A binder for this site on the probable endolytic peptidoglycan transglycosylase RlpA, from Candidatus Cloacimonadota, faces mixed chemistry. The surface is largely loops, with aromatic rings and a few aspartates set among many arginines, each offering both a charged tip and a greasy stem. Every complex described here is a model, and every binding outcome is predicted rather than measured.

The target sequence is: MDSQHNSEPPERMVASYYGGRFHGRKTASGERFDKNALTCAHRSLPFDTILIVTNPKNGKSVTVRVNDRGPFTRGRDVDLSYAAAKEIDMLRAGVIPVDVVVVEPLTEMPSEITLEDTASDSSITIR

The starting design, a 64-residue minibinder, is: KHYKIYVYPNENADEDDIDRIQMHGFRNLDGEGPIDIDEKNLELFLSFLKEQFGDKFSYKVIEQ

This is the structural model for those sequences.
Amino acid sequence: MDSQHNSEPPERMVASYYGGRFHGRKTASGERFDKNALTCAHRSLPFDTILIVTNPKNGKSVTVRVNDRGPFTRGRDVDLSYAAAKEIDMLRAGVIPVDVVVVEPLTEMPSEITLEDTASDSSITIR
Amino acid sequence: KHYKIYVYPNENADEDDIDRIQMHGFRNLDGEGPIDIDEKNLELFLSFLKEQFGDKFSYKVIEQ
């Protein structure tokens, strides 16, 4: 048990990956999608968040950076770049469960303000 | 609950806008079509579309 990083425990997600026709299209962050870069889409994590994504079937992992939004489709949680999906051997399956760790910076601990403040960031967006 | 949402670029959208609107619905191996979406993700998606595209799209939501 050598998990001394200041990261949250793994969360099970459903992963898919970008189709090849999207190479070069502008992502929500303003970057162009590069199928060969190790990136992903997530509905709400801040851009540039680092994730470690593990395929539980084979134990392979890949580290990706959030640079896009979505997937918004029901039953999907993260879309990997082609390169990232290839690294964890999921291209043939297309859609798999994965274990995801969000890598947190090890800088300052937030003070006591805990949970409810996380909702304020999106309070104007609920319509 | 879950929904289907259809998103349509309108006459204010240029070709880049159309491409970007389509990308957010169909990025994986799935085909085109309405997005099947649950209630909490619907609110996130609509907020995202308004932020990114303003008045360049319209949409239709159908409860399933």

Each variant is built on the template, meaning the best design so far, and compared with it.

Here is what D38K does to this binder: it lowers predicted affinity. D38, on the binder's second strand, lies against target R74, and with lysine there the model finds no reliable placement for the binder. Putting a positive charge beside an arginine is the likely trouble.

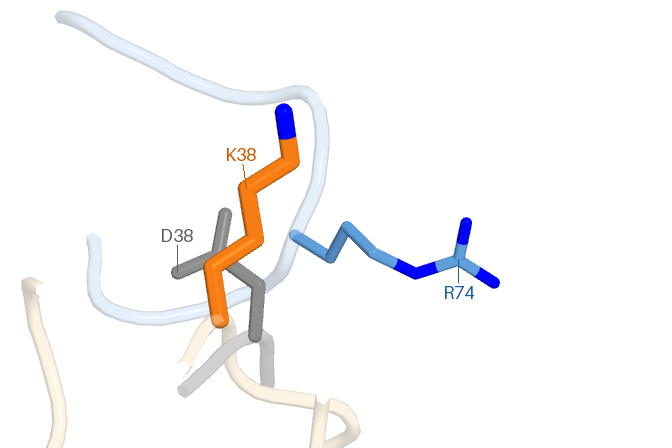
D38K is shown beside target R74, with the old side chain gray, the new one orange and the target blue. Each close-up shows one of several predicted models, with close polar atoms joined by dashes; the discussion ignores those that don't recur across predictions.

Carrying I37L, the design is probably a weaker binder than the template. I37, also on the second strand, rests on target F72, while the leucine variant has no well-defined pose. The two side chains are the same size, so shape seems to matter, perhaps because branching at the beta carbon suits a strand.

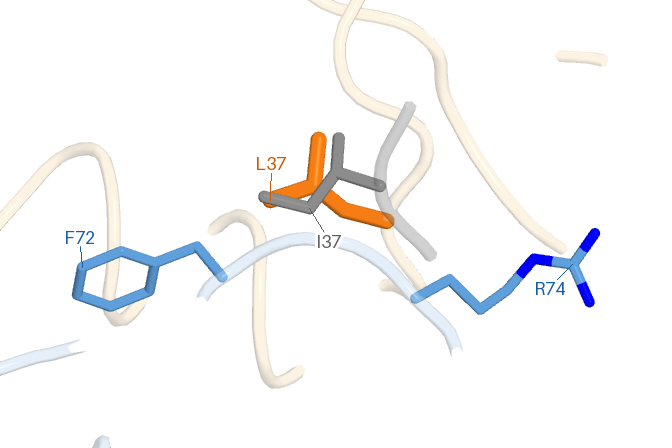
I37L is shown with target F72 and R74.

If N28H is introduced, predicted binding stays about the same. This binder loop position trades a hydrogen bond to target S16 for packing against Y18 and D79 and a hydrogen bond to D79. Binder H24 gains a hydrogen bond to target D68, but binder R27 loses its hold on target Y18, D68 and R69. The gains and losses appear to cancel, and the starting design remains the template.

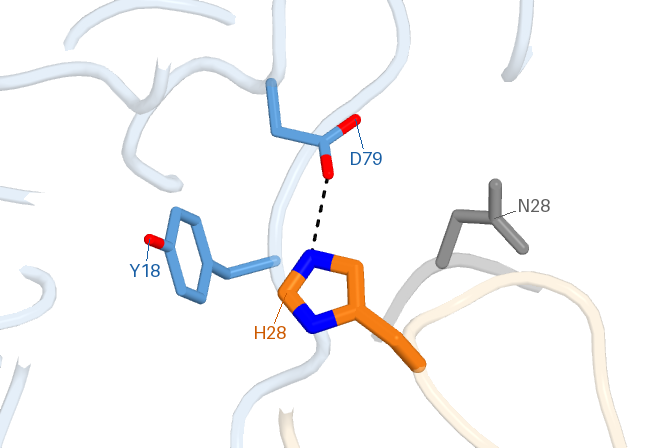
N28H is shown near target Y18 and D79, with the old binder laid onto the new pose.

What D19F does is raise predicted affinity. On the binder's first helix, aspartate touched only target R25, whereas phenylalanine lies against R21, F22 and R25. A ring plausibly suits this patch of aromatic surface and arginine stems. Binder D16 also gains a salt bridge to target R25 and binder R20 a hydrogen bond to the backbone of target K26, although binder F48 leaves target A28. This variant becomes the template.

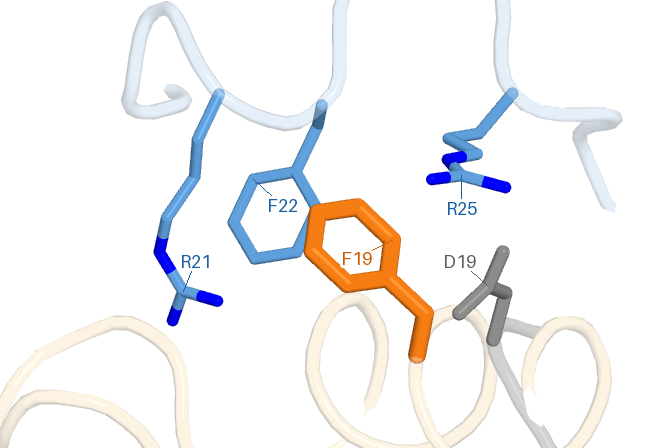
D19F is shown among target R21, F22 and R25.

With D36A+Q52I, the design is expected to bind far more weakly than the template. Binder D36 pairs backbone to backbone with target R74, leans on it and hydrogen bonds to T73. Q52, on the binder's second helix, hydrogen bonds to the backbone of target A28. With both polar side chains gone, no convincing complex emerges, and the blame cannot be divided.

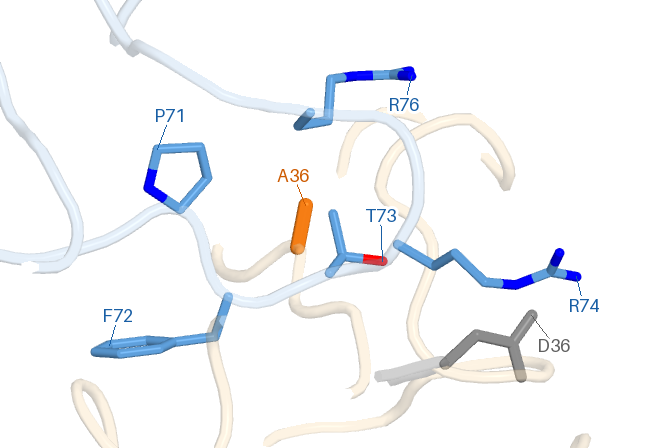
D36A is overlaid on the earlier pose, with target P71, F72, T73, R74 and R76.

If D30S is introduced, the computed verdict is severe impairment. D30 sits in a binder loop with no steady contact to the target, yet the serine variant has no dependable pose. The contacts do not explain this, though losing a negative charge near so basic a surface might.

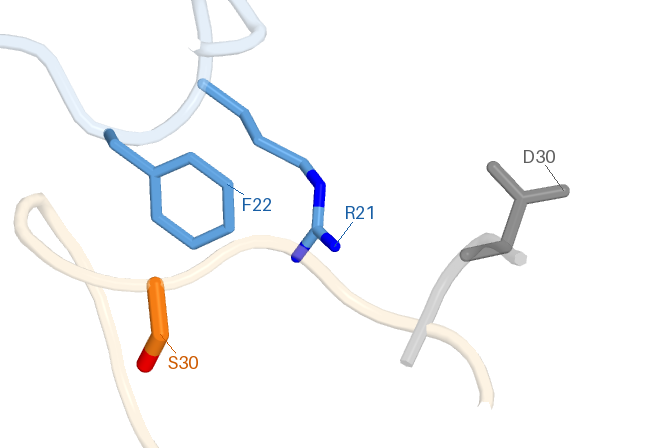
D30S is overlaid on the earlier pose, near target R21 and F22.

The effect of D36N is to lower predicted affinity sharply. Asparagine could in principle keep the binder's backbone pairing with target R74, but the model no longer settles on a complex. Since the shape hardly differs, the carboxylate itself seems to matter.

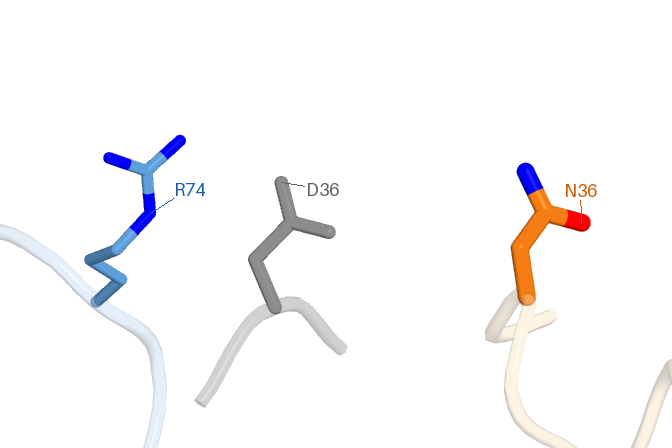
D36N is overlaid on the earlier pose, beside target R74.

Carrying I37W, the design is predicted to be a far weaker binder than the template. The isoleucine that met target F72 gives way to a bulky indole, and the binder's placement becomes uncertain. As with leucine, this suggests a preference for a compact, beta-branched side chain.

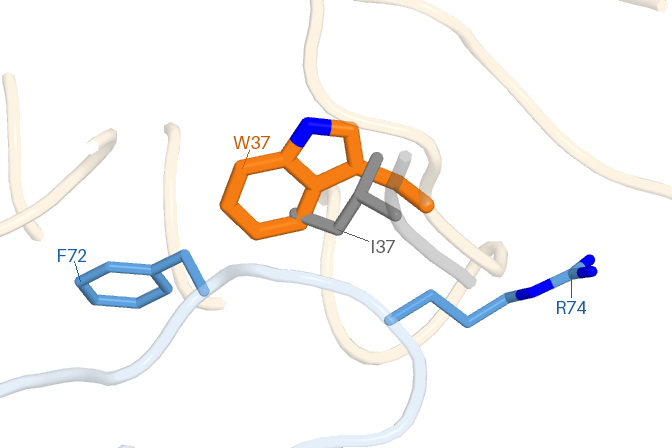
I37W is shown with target F72 and R74.

If H2K+F19E is introduced, the forecast for binding is a large impairment. On the binder's first strand, K2 keeps histidine's contact with target R74 but brings a like charge close. Binder E19 makes a salt bridge to target R25 while giving up R21 and F22. Binder D38 and Q52 lose their contact with target R74 and hydrogen bond to A28, respectively, though binder F48 regains A28. Either change could be responsible, and the new salt bridge evidently does not compensate.

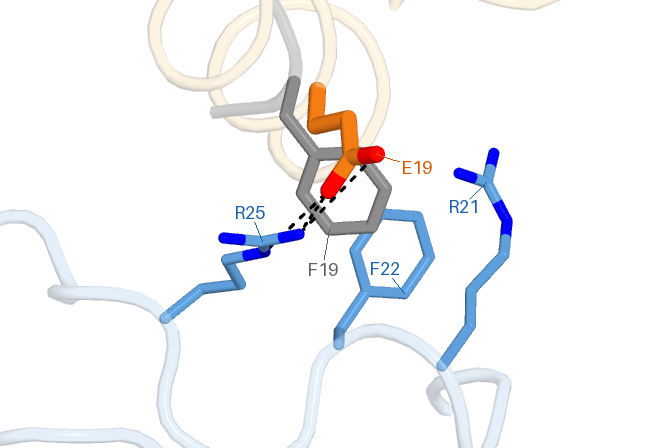
F19E is shown among target R21, F22 and R25.

Here is what D16Y+I37Y does: it greatly lowers modelled affinity. One tyrosine replaces the first-helix aspartate bridging to target R25, the other the isoleucine against target F72, and no clear binding mode remains. The result echoes I37W, although the lost charge may also contribute.

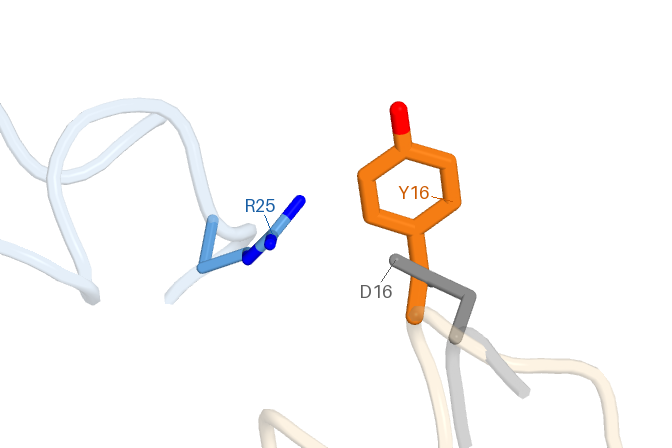
D16Y is shown beside target R25.

With D16E+R20E, the design is expected to bind much more weakly than the template, and it cannot be placed with confidence. Binder position 16 keeps the charge that paired with target R25, but position 20 loses the arginine that lay along target K26 and hydrogen bonded to its backbone. An acid looks attractive beside a lysine, yet that backbone bond may be worth more. Neither change is tested alone.

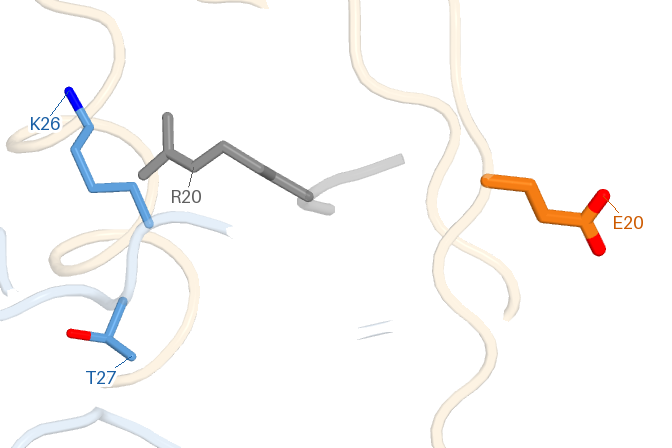
R20E is overlaid on the earlier pose, with target K26 and T27.

If F19N+I35V is introduced, predicted binding is heavily impaired. Binder N19 reaches only target R25, and the links from binder D16 and R20 that arrived with phenylalanine disappear. On the second strand, V35 grazes target F72 and T73 just as isoleucine did, while binder L44 and F48 pick up target R43 and A28, respectively. The contacts point toward the lost ring, without clearing I35V.

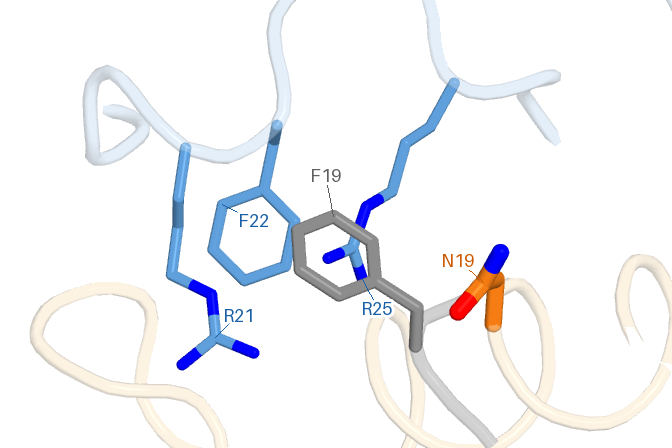
F19N is shown among target R21, F22 and R25.

What F48L does is cut predicted affinity steeply. F48, on the binder's second helix, sits against target R69 and F72, and leucine leaves the pose unresolved. A flat ring can probably engage an arginine and another ring in ways that a smaller aliphatic group cannot.

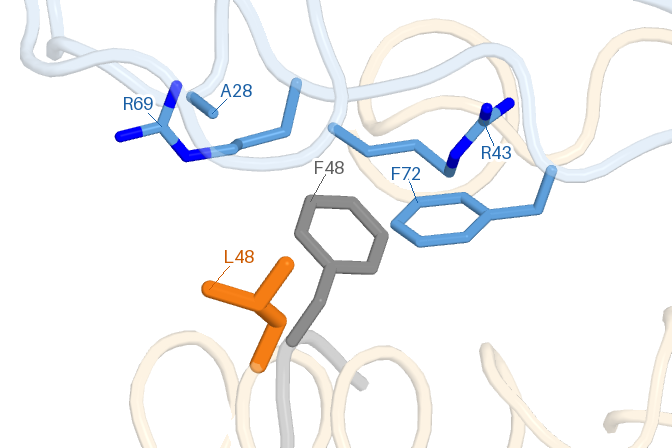
F48L is shown with target A28, R43, R69 and F72.

Carrying M23Y+I37V, the design is predicted to be a stronger binder than the template. On the first helix, M23 touched target Y18, F22 and R25, whereas Y23 settles against F22 alone. Binder V37 keeps the beta branch but only brushes target F72 and R74. These lighter contacts do not explain the gain, though ring-to-ring packing may help. Both changes pass into the template, with the credit unassigned.

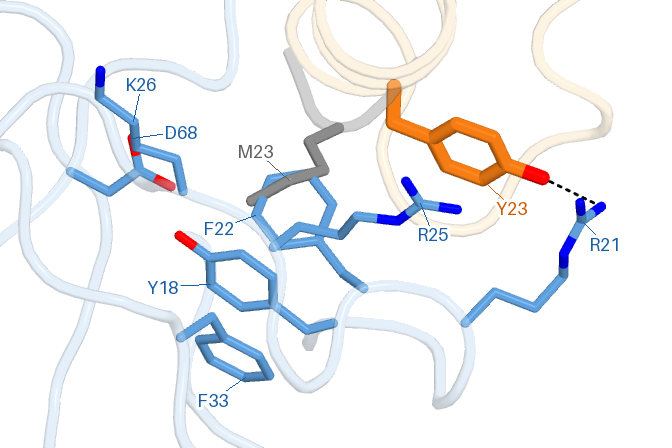
M23Y is shown with surrounding target residues, including Y18, F22 and R25.

If H2Q+D16V is introduced, the computed verdict is major impairment. The binder gives up the histidine against target R74 and the salt bridge to target R25, and no trustworthy pose results. Valine is also a poor helix former, but either change could account for the loss.

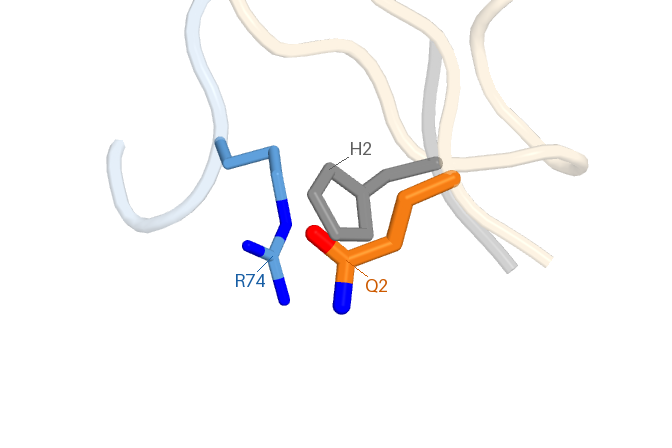
H2Q is overlaid on the earlier pose, beside target R74.

The effect of D16E+D30E is to raise predicted affinity. The longer binder E16 leaves target R25 for a salt bridge with R32 and a hydrogen bond to the K26 backbone. Binder E30 just skims target R21, and binder D36 loses a salt bridge that it made to target R74 in the template. Extra reach at position 16 is a plausible cause, though not isolated, and the result casts suspicion on R20E in the earlier pair. Both glutamates are carried forward.

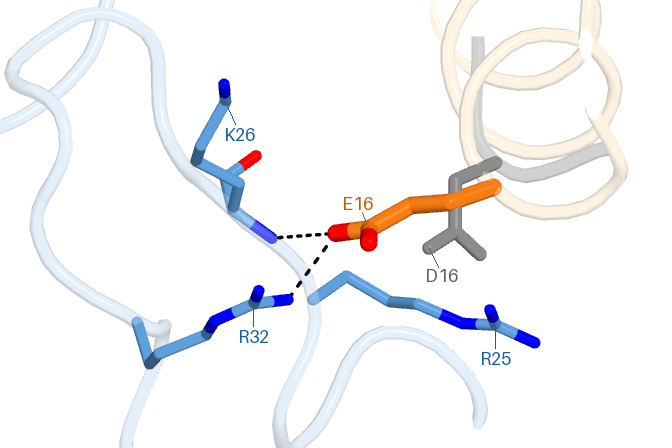
D16E is shown with target R25, K26 and R32.

With H24Y, the design is expected to bind more strongly than the template. On the binder's first helix, histidine scarcely reached target D68 and R69. Tyrosine lies against D68 and hydrogen bonds both to it and to the backbone of target A28. The longer ring and its hydroxyl apparently span a gap that histidine left open, and the change is kept.

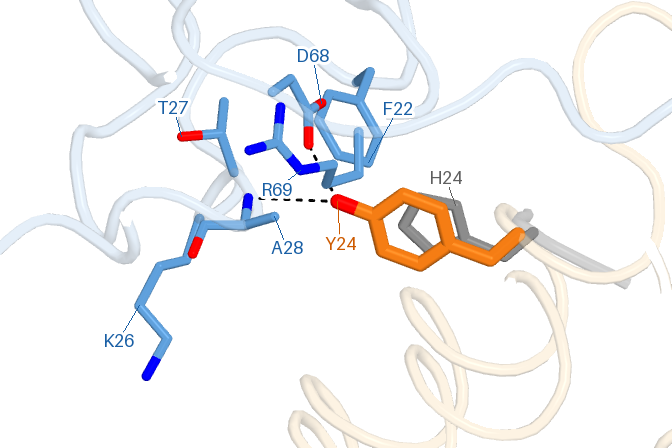
H24Y is shown with nearby target residues, including A28, D68 and R69.

The best design overall is therefore D16E+F19's parent change D19F, together with M23Y+H24Y+D30E+I37V. It is predicted to bind far better than the starting design, and its interface is modelled with confidence.

Its sequence is: KHYKIYVYPNENADEEDIFRIQYYGFRNLEGEGPIDVDEKNLELFLSFLKEQFGDKFSYKVIEQ

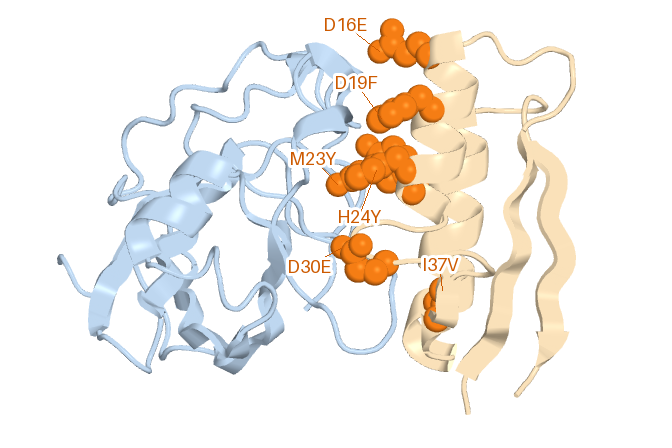
The whole final complex is shown with the target pale blue, the binder pale orange and the side chains that differ from the start as orange spheres.

For this target, the predictions favor an aromatic face on the binder's first helix. F19 covers target R21, F22 and R25, Y23 meets target Y18 and F22 in the final complex, and Y24 hydrogen bonds to target A28 and D68. Single changes support F19 and Y24, whereas Y23 arrived with a partner. Long polar side chains flank this face, with binder E15 and E16 bridging to target R25 and R32, binder R20 holding the target K26 backbone, and binder R27 pairing with target D79.

Around target F72 and R74, the predictions favor a ring at binder position 48 and a second strand with acids at 36 and 38 on either side of a compact, beta-branched residue at 37. They also favor an acid at binder position 30, despite its slight contact. They argue against removing these negative charges, putting lysine near target R74, placing leucine or a large ring at binder position 37, and trading F19 or R20 for an acid simply because the target residue opposite is positive.